The target is a bacterial DUF2750 domain-containing protein.

Target sequence: MQVSPVYKPISKDLFLKVGLFKSMMYCGVLWGLYKDGWAMSRHQDDPIFPFWLSAAHAERYVKAYWPNYTVRKIDPKDFNNALLPTLQRLNVIPALYTAKGLKVKLTALQMSQFFFSSQTLHFI

Starting nanobody (VHH), numbered sequentially along the chain: QVQLVESGGGLVQPGGSLRLSCAASGIFGYRYEMGWYRQAPGKQRELVARSLADGTLEYADSVKGRFTISRDNDKSTVYLQMNSLKPEDTAVYYCNIEYVDSRLGRLKDSWGQGTQVTVSS

The two are predicted to dock like this:
Amino acid sequence: MQVSPVYKPISKDLFLKVGLFKSMMYCGVLWGLYKDGWAMSRHQDDPIFPFWLSAAHAERYVKAYWPNYTVRKIDPKDFNNALLPTLQRLNVIPALYTAKGLKVKLTALQMSQFFFSSQTLHFI
Amino acid sequence: QVQLVESGGGLVQPGGSLRLSCAASGIFGYRYEMGWYRQAPGKQRELVARSLADGTLEYADSVKGRFTISRDNDKSTVYLQMNSLKPEDTAVYYCNIEYVDSRLGRLKDSWGQGTQVTVSS
């Protein structure tokens, strides 16, 4: 039996995004933007930590919007075990970007629960 | 710009005590976490103790029960009380602060220059 935390109902859209990206986030490589610290932005007044699943997509974004930042690897284990807890304590929202822009915006706790948990969430 | 000033290191005999302090300036209005790391010659820098933003205190297993981290929020200062010191505690001790710099739009940390602690056998 999968044990789920108490949470609001997940939209169909979010459920599909988790299905689409979970293996890439869990097993792949993540990318952030770096210049004497990790780039942050704002979305709807929230301080966000943007990250990518593709170095090429991150590089196109940096050329367009963030001159002089470099694209830097983030190990998924470091992301989940160190960065997400720090983002949660500092009230920063992780945000996954794709070529089409912001795709997933969740609290650091939700990001860890949905994409890095050893337990599969149950929809019923 | 956040700046850190460390003090309190020195030479002490085994079983002795020292108190380190680290004062942060330029941190107005930021949420932050502060702590102490140490680096012995030829070794990697390691966590000693941290004071987290949620009030939780973290300690390396090797110092639990002997070291105590505390924080004076009014002075933006963190302290490390080191009791029952051992030769293996000999290292340069570095203060660290991790914070959101909203003016630059960055998640950053800053390090002090370090203070030497030497426990002579």

All structures and effects on binding described here are computational estimates, and none has been tested by experiment.

## R31→Y

With R31→Y in the binder's CDR1, computed binding goes down sharply. R31 hydrogen-bonds to the backbone of target R89 and rests against target L90, while the tyrosine variant has no reliable modeled placement. A rigid ring probably cannot reproduce the reach and hydrogen bonding of arginine.

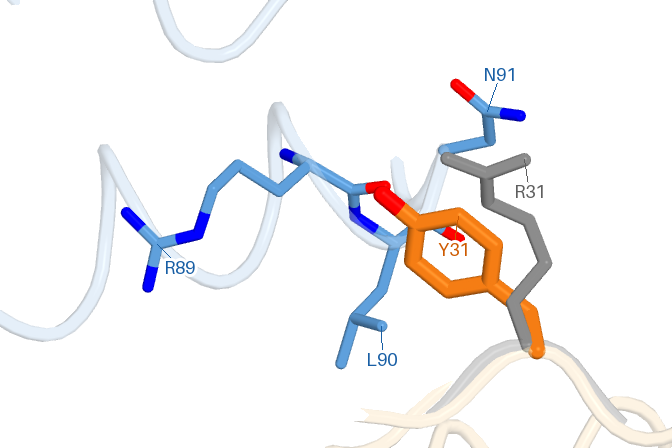
R31→Y laid onto the earlier pose near target R89, L90 and N91, with the old side chain gray, the new one orange and target residues blue. Here and below, any dashes link polar atoms that lie close in one sampled model; the text counts only contacts that most of the models share.

## R106→Y

The CDR3 mutation R106→Y gives a large predicted loss. R106 lies along target K35 and hydrogen-bonds to its backbone and to target Y69. Tyrosine removes the close approach of two positive charges, yet the complex becomes uncertain, suggesting that arginine's bonds outweigh the repulsion.

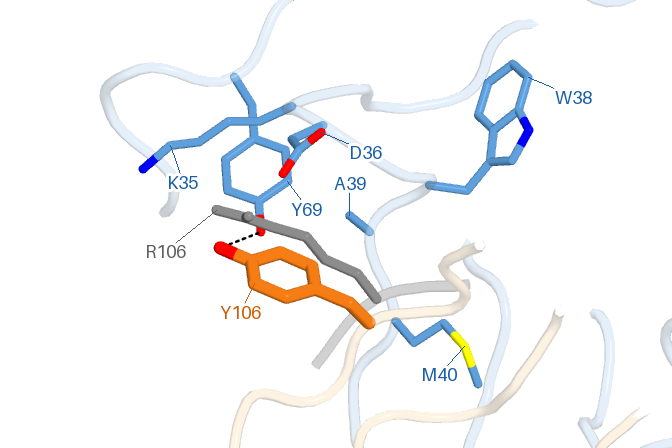
R106→Y near target K35, D36 and Y69.

## D54→L/R106→V

The variant D54→L/R106→V underperforms badly in silico, with no dependable binding geometry. D54 in CDR2 only grazes target R89, whereas valine at 106 gives up the side chain that reaches target K35 and Y69. The latter is the likelier cause, given the tyrosine result, but the mutations are not separated.

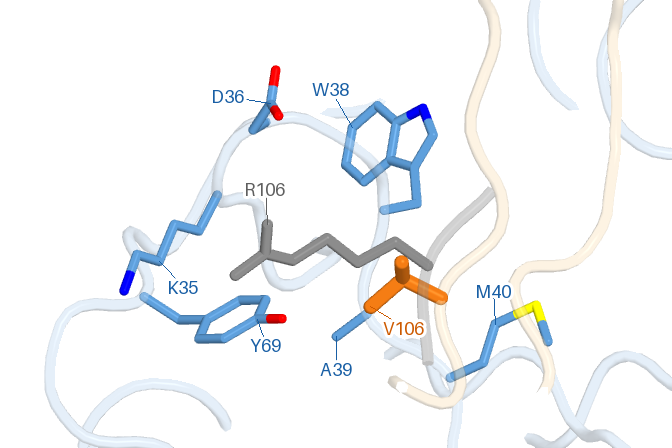
R106→V near target K35, D36 and Y69.

## A53→V

Predicted affinity falls with A53→V in CDR2. Alanine sits at the fringe of target R89 and L90. Valine packs against R89, and binder E98 gains contact with target T86, so the contacts alone do not explain the loss.

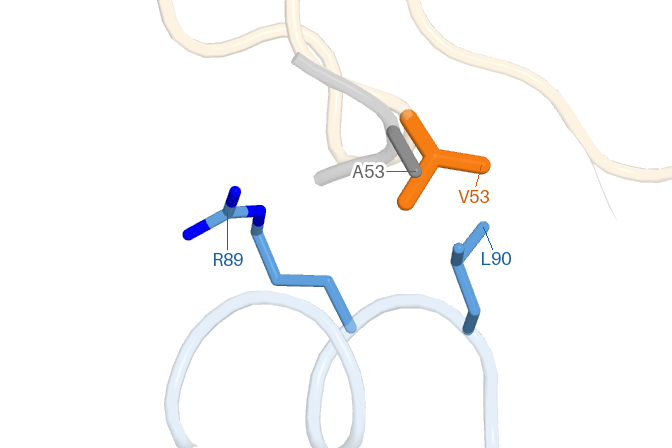
A53→V beside target R89 and L90.

## L104→V

L104→V in CDR3 leaves computed binding essentially unchanged. Both side chains only brush target Y69, so the extra length of leucine seems to contribute little. The starting design remains the reference.

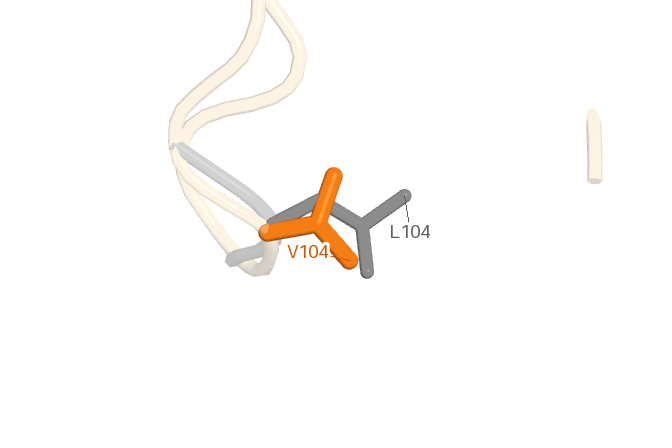
L104→V, with no target residue close enough to be drawn.

## L107→G/K108→G

For L107→G/K108→G in CDR3, predicted affinity falls steeply. L107 pairs its backbone with target W38 and packs against target M40, while K108 forms a salt bridge with target D36. The variant cannot be placed with confidence. Glycines remove both side chains and probably loosen the backbone, though each mutation's share is unknown.

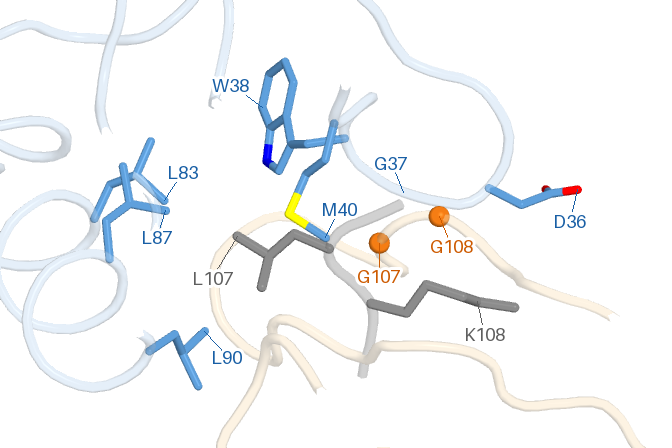
L107→G/K108→G near target D36, W38 and M40.

## R31→I

R31→I brings a large predicted loss and an unresolved binding mode. Isoleucine could in principle pack against target L90, but its side chain cannot donate a hydrogen bond to the backbone of target R89. As with tyrosine, hydrophobic bulk appears to be a poor substitute for arginine.

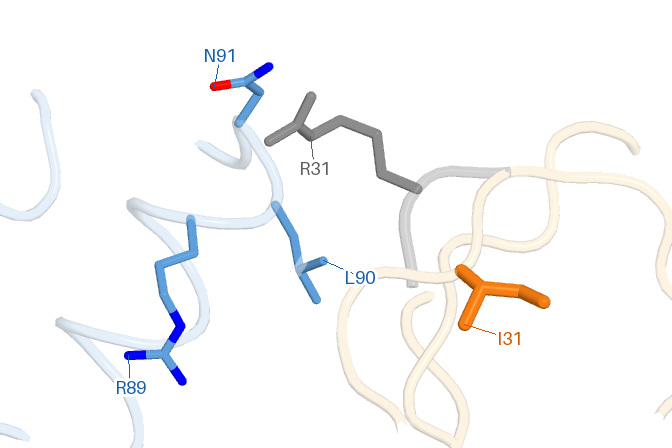
R31→I laid onto the earlier pose near target R89, L90 and N91.

## E98→K

With E98→K in CDR3, computed binding goes up. Glutamate hardly reaches target T86, whereas lysine packs against it. The longer hydrocarbon stretch may cover this part of the target helix better, even though it brings a positive charge into the neighborhood of target R89. This variant becomes the reference.

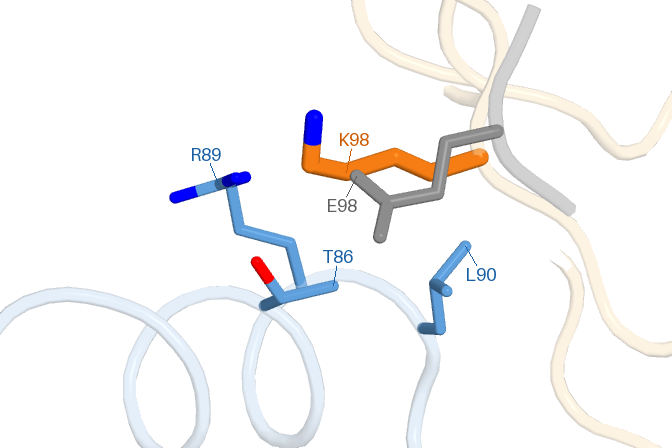
E98→K beside target T86, R89 and L90.

## L52→D/L104→R

The variant L52→D/L104→R outperforms the reference in silico. At CDR2 position 52, leucine's packing against target R89 gives way to a glancing contact, and R104 stays as marginal to target Y69 as leucine was. Binder R31 regains its hydrogen bond to the R89 backbone, which was absent from the E98→K model. Aspartate may suit the positive surroundings of R89, but neither mutation can be credited alone. Both are carried forward.

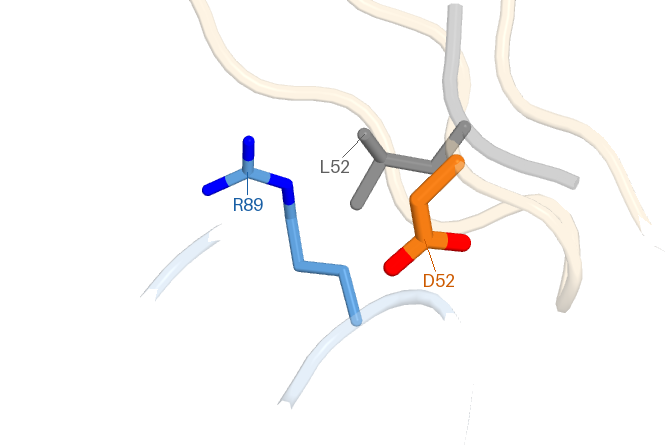
L52→D beside target R89.

## E33→D

Predicted affinity falls sharply with E33→D in CDR1. Aspartate keeps glutamate's salt bridge to target R89 and also packs against that residue, but binder R31 loses a hydrogen bond to the backbone of target L90. The shorter acid may hold its bridge only by shifting the loop, at the expense of its neighbor.

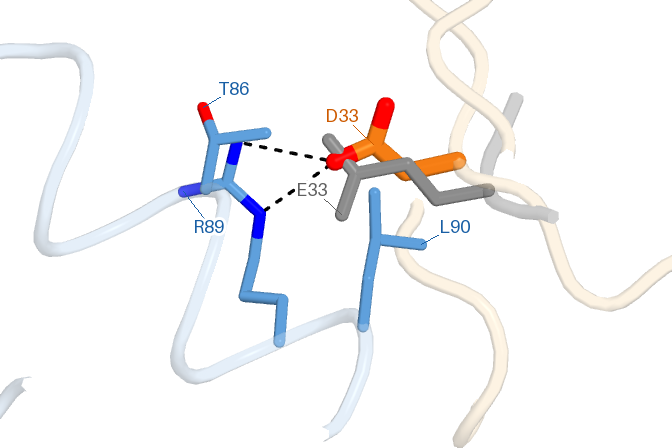
E33→D near target T86, R89 and L90.

## Y32→I/L107→F

Y32→I/L107→F produces a large predicted loss, and the model finds no convincing complex. Y32 in CDR1 makes only slight contact with target L90, while L107 in this reference nestles against target W38, M40 and F49. Phenylalanine may be too bulky for that space, although replacing Y32 could also disturb CDR1.

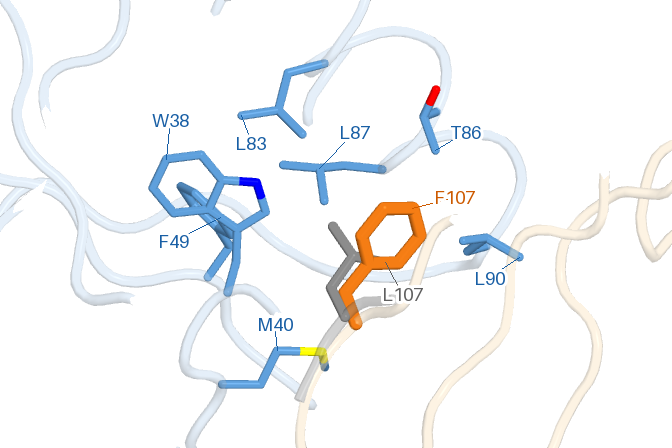
L107→F laid onto the earlier pose near target W38, M40 and F49.

## R31→K/V100→G

Computed binding goes down a long way with R31→K/V100→G. R31 now bonds to the backbone of target R89 and L90 and packs against L90 and N91, while V100 in CDR3 spans target M40 and L90. The variant has no trustworthy pose. Lysine keeps the charge without arginine's forked hydrogen-bonding group, and glycine removes a hydrophobic contact, so either could be responsible.

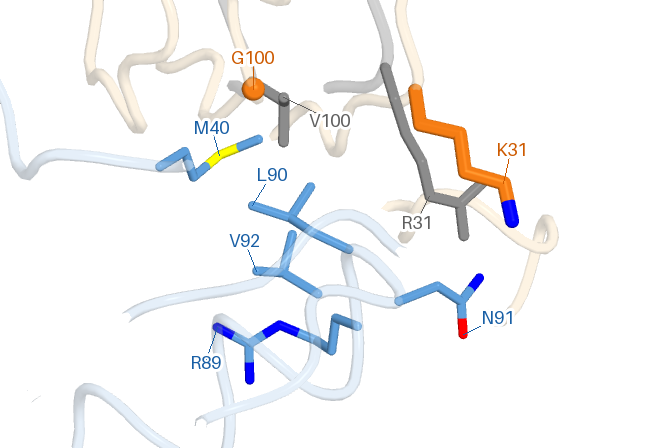
R31→K/V100→G near target M40, R89, L90 and N91.

## L107→R

The variant L107→R underperforms the reference by a wide margin in silico, and its placement is uncertain. Leucine pairs with the backbone of target W38 and packs against W38, M40 and F49. A long, charged side chain is probably costly in this nonpolar site. Because the mutation comes alone, it shows that position 107 is sensitive in its own right.

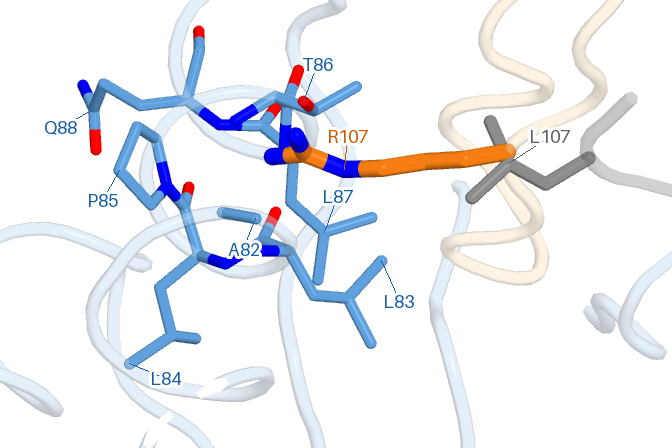
L107→R laid onto the earlier pose near target L83, T86 and L87.

## D109→F

D109→F in CDR3 yields a large predicted gain. Aspartate has no persistent contact with the target, whereas phenylalanine packs against target T86. The ring likely extends the nonpolar interface along the helix that binder K98 already touches, and removing the acid may help too. This variant is the new reference.

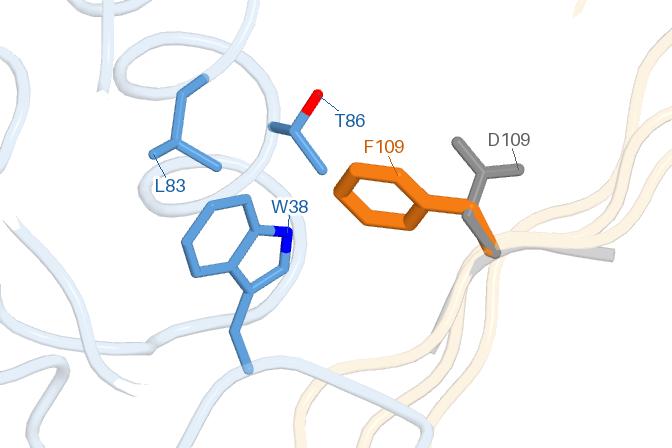
D109→F near target W38, L83 and T86.

## F28→I

With F28→I in CDR1, predicted affinity holds about level. Neither side chain makes lasting contact with the target. Binder V100 loses its packing against target L90, with no evident overall cost. The reference keeps F28.

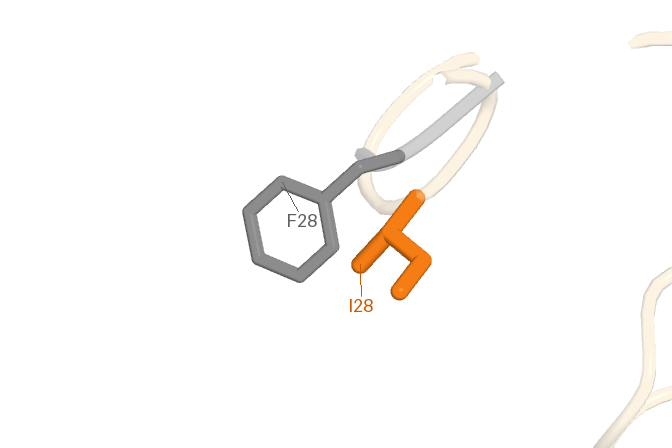
F28→I, with no target residue close enough to be drawn.

## Y99→L/L107→I

For Y99→L/L107→I in CDR3, computed binding goes down steeply. Position 99 loses its faint contact with target L90. I107 keeps the backbone bond to target W38 and the packing against M40, but trades F49 for V92. Binder F109 gains contact with target L83, while binder R31 stops packing against target L90 and N91, and binder K98 comes close to the like charge of target R89. The interface appears to shift unfavorably, perhaps because isoleucine branches nearer the backbone, though Y99→L may contribute as well.

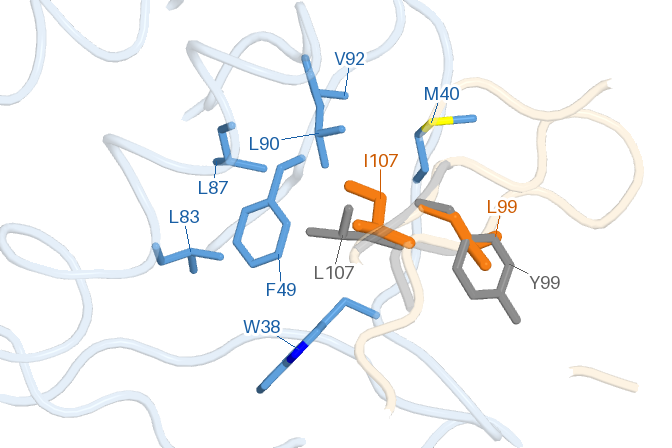
Y99→L/L107→I near target W38, M40, F49, L90 and V92.

## What the predictions favor

The best design carries L52→D/E98→K/L104→R/D109→F. It has a confidently modeled interface and far outperforms the starting nanobody in silico.

Final sequence: QVQLVESGGGLVQPGGSLRLSCAASGIFGYRYEMGWYRQAPGKQRELVARSDADGTLEYADSVKGRFTISRDNDKSTVYLQMNSLKPEDTAVYYCNIKYVDSRRGRLKFSWGQGTQVTVSS

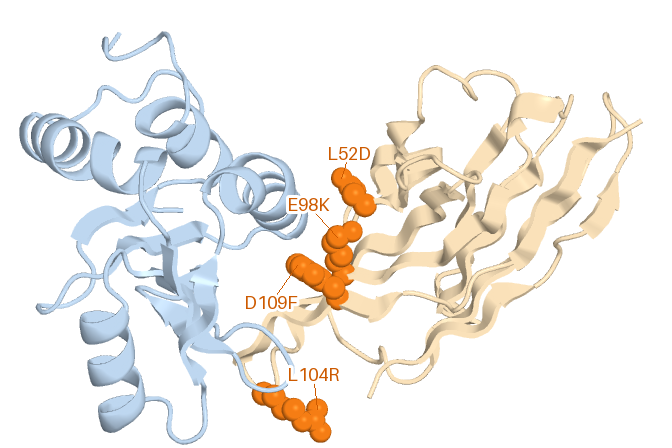
The whole final complex, with the target pale blue, the binder pale orange and the side chains that differ from the start shown as orange spheres.

Along the target loop from K35 to M40, the predictions favor a CDR3 that pairs backbone to backbone, with binder G105 bonding to target M40 and binder L107 to target W38. Position 107 does best with leucine, packed against target M40 and F49. On either side, binder R106 hydrogen-bonds to target K35 and Y69, and binder K108 forms a salt bridge with target D36.

Around target R89 and L90, they favor arginine at binder position 31 to bond to the backbone, and the full length of glutamate at 33 for the salt bridge. Binder V100 adds hydrophobic contact with target M40 and L90. Target T86 is where added packing accompanies predicted gains, from lysine at binder position 98 and especially phenylalanine at 109. D52 and R104 are favored as a pair, while binder positions 28 and 104 tolerate the conservative changes tried.

The predictions argue against aromatic or branched hydrophobic replacements for binder R31 and R106, a shorter acid at 33, valine at 53 and arginine at 107. Every other variant that replaces L107 also fares poorly, though each includes a second mutation. Added packing is most promising where it leaves the modeled hydrogen bonds and hydrophobic contacts in place.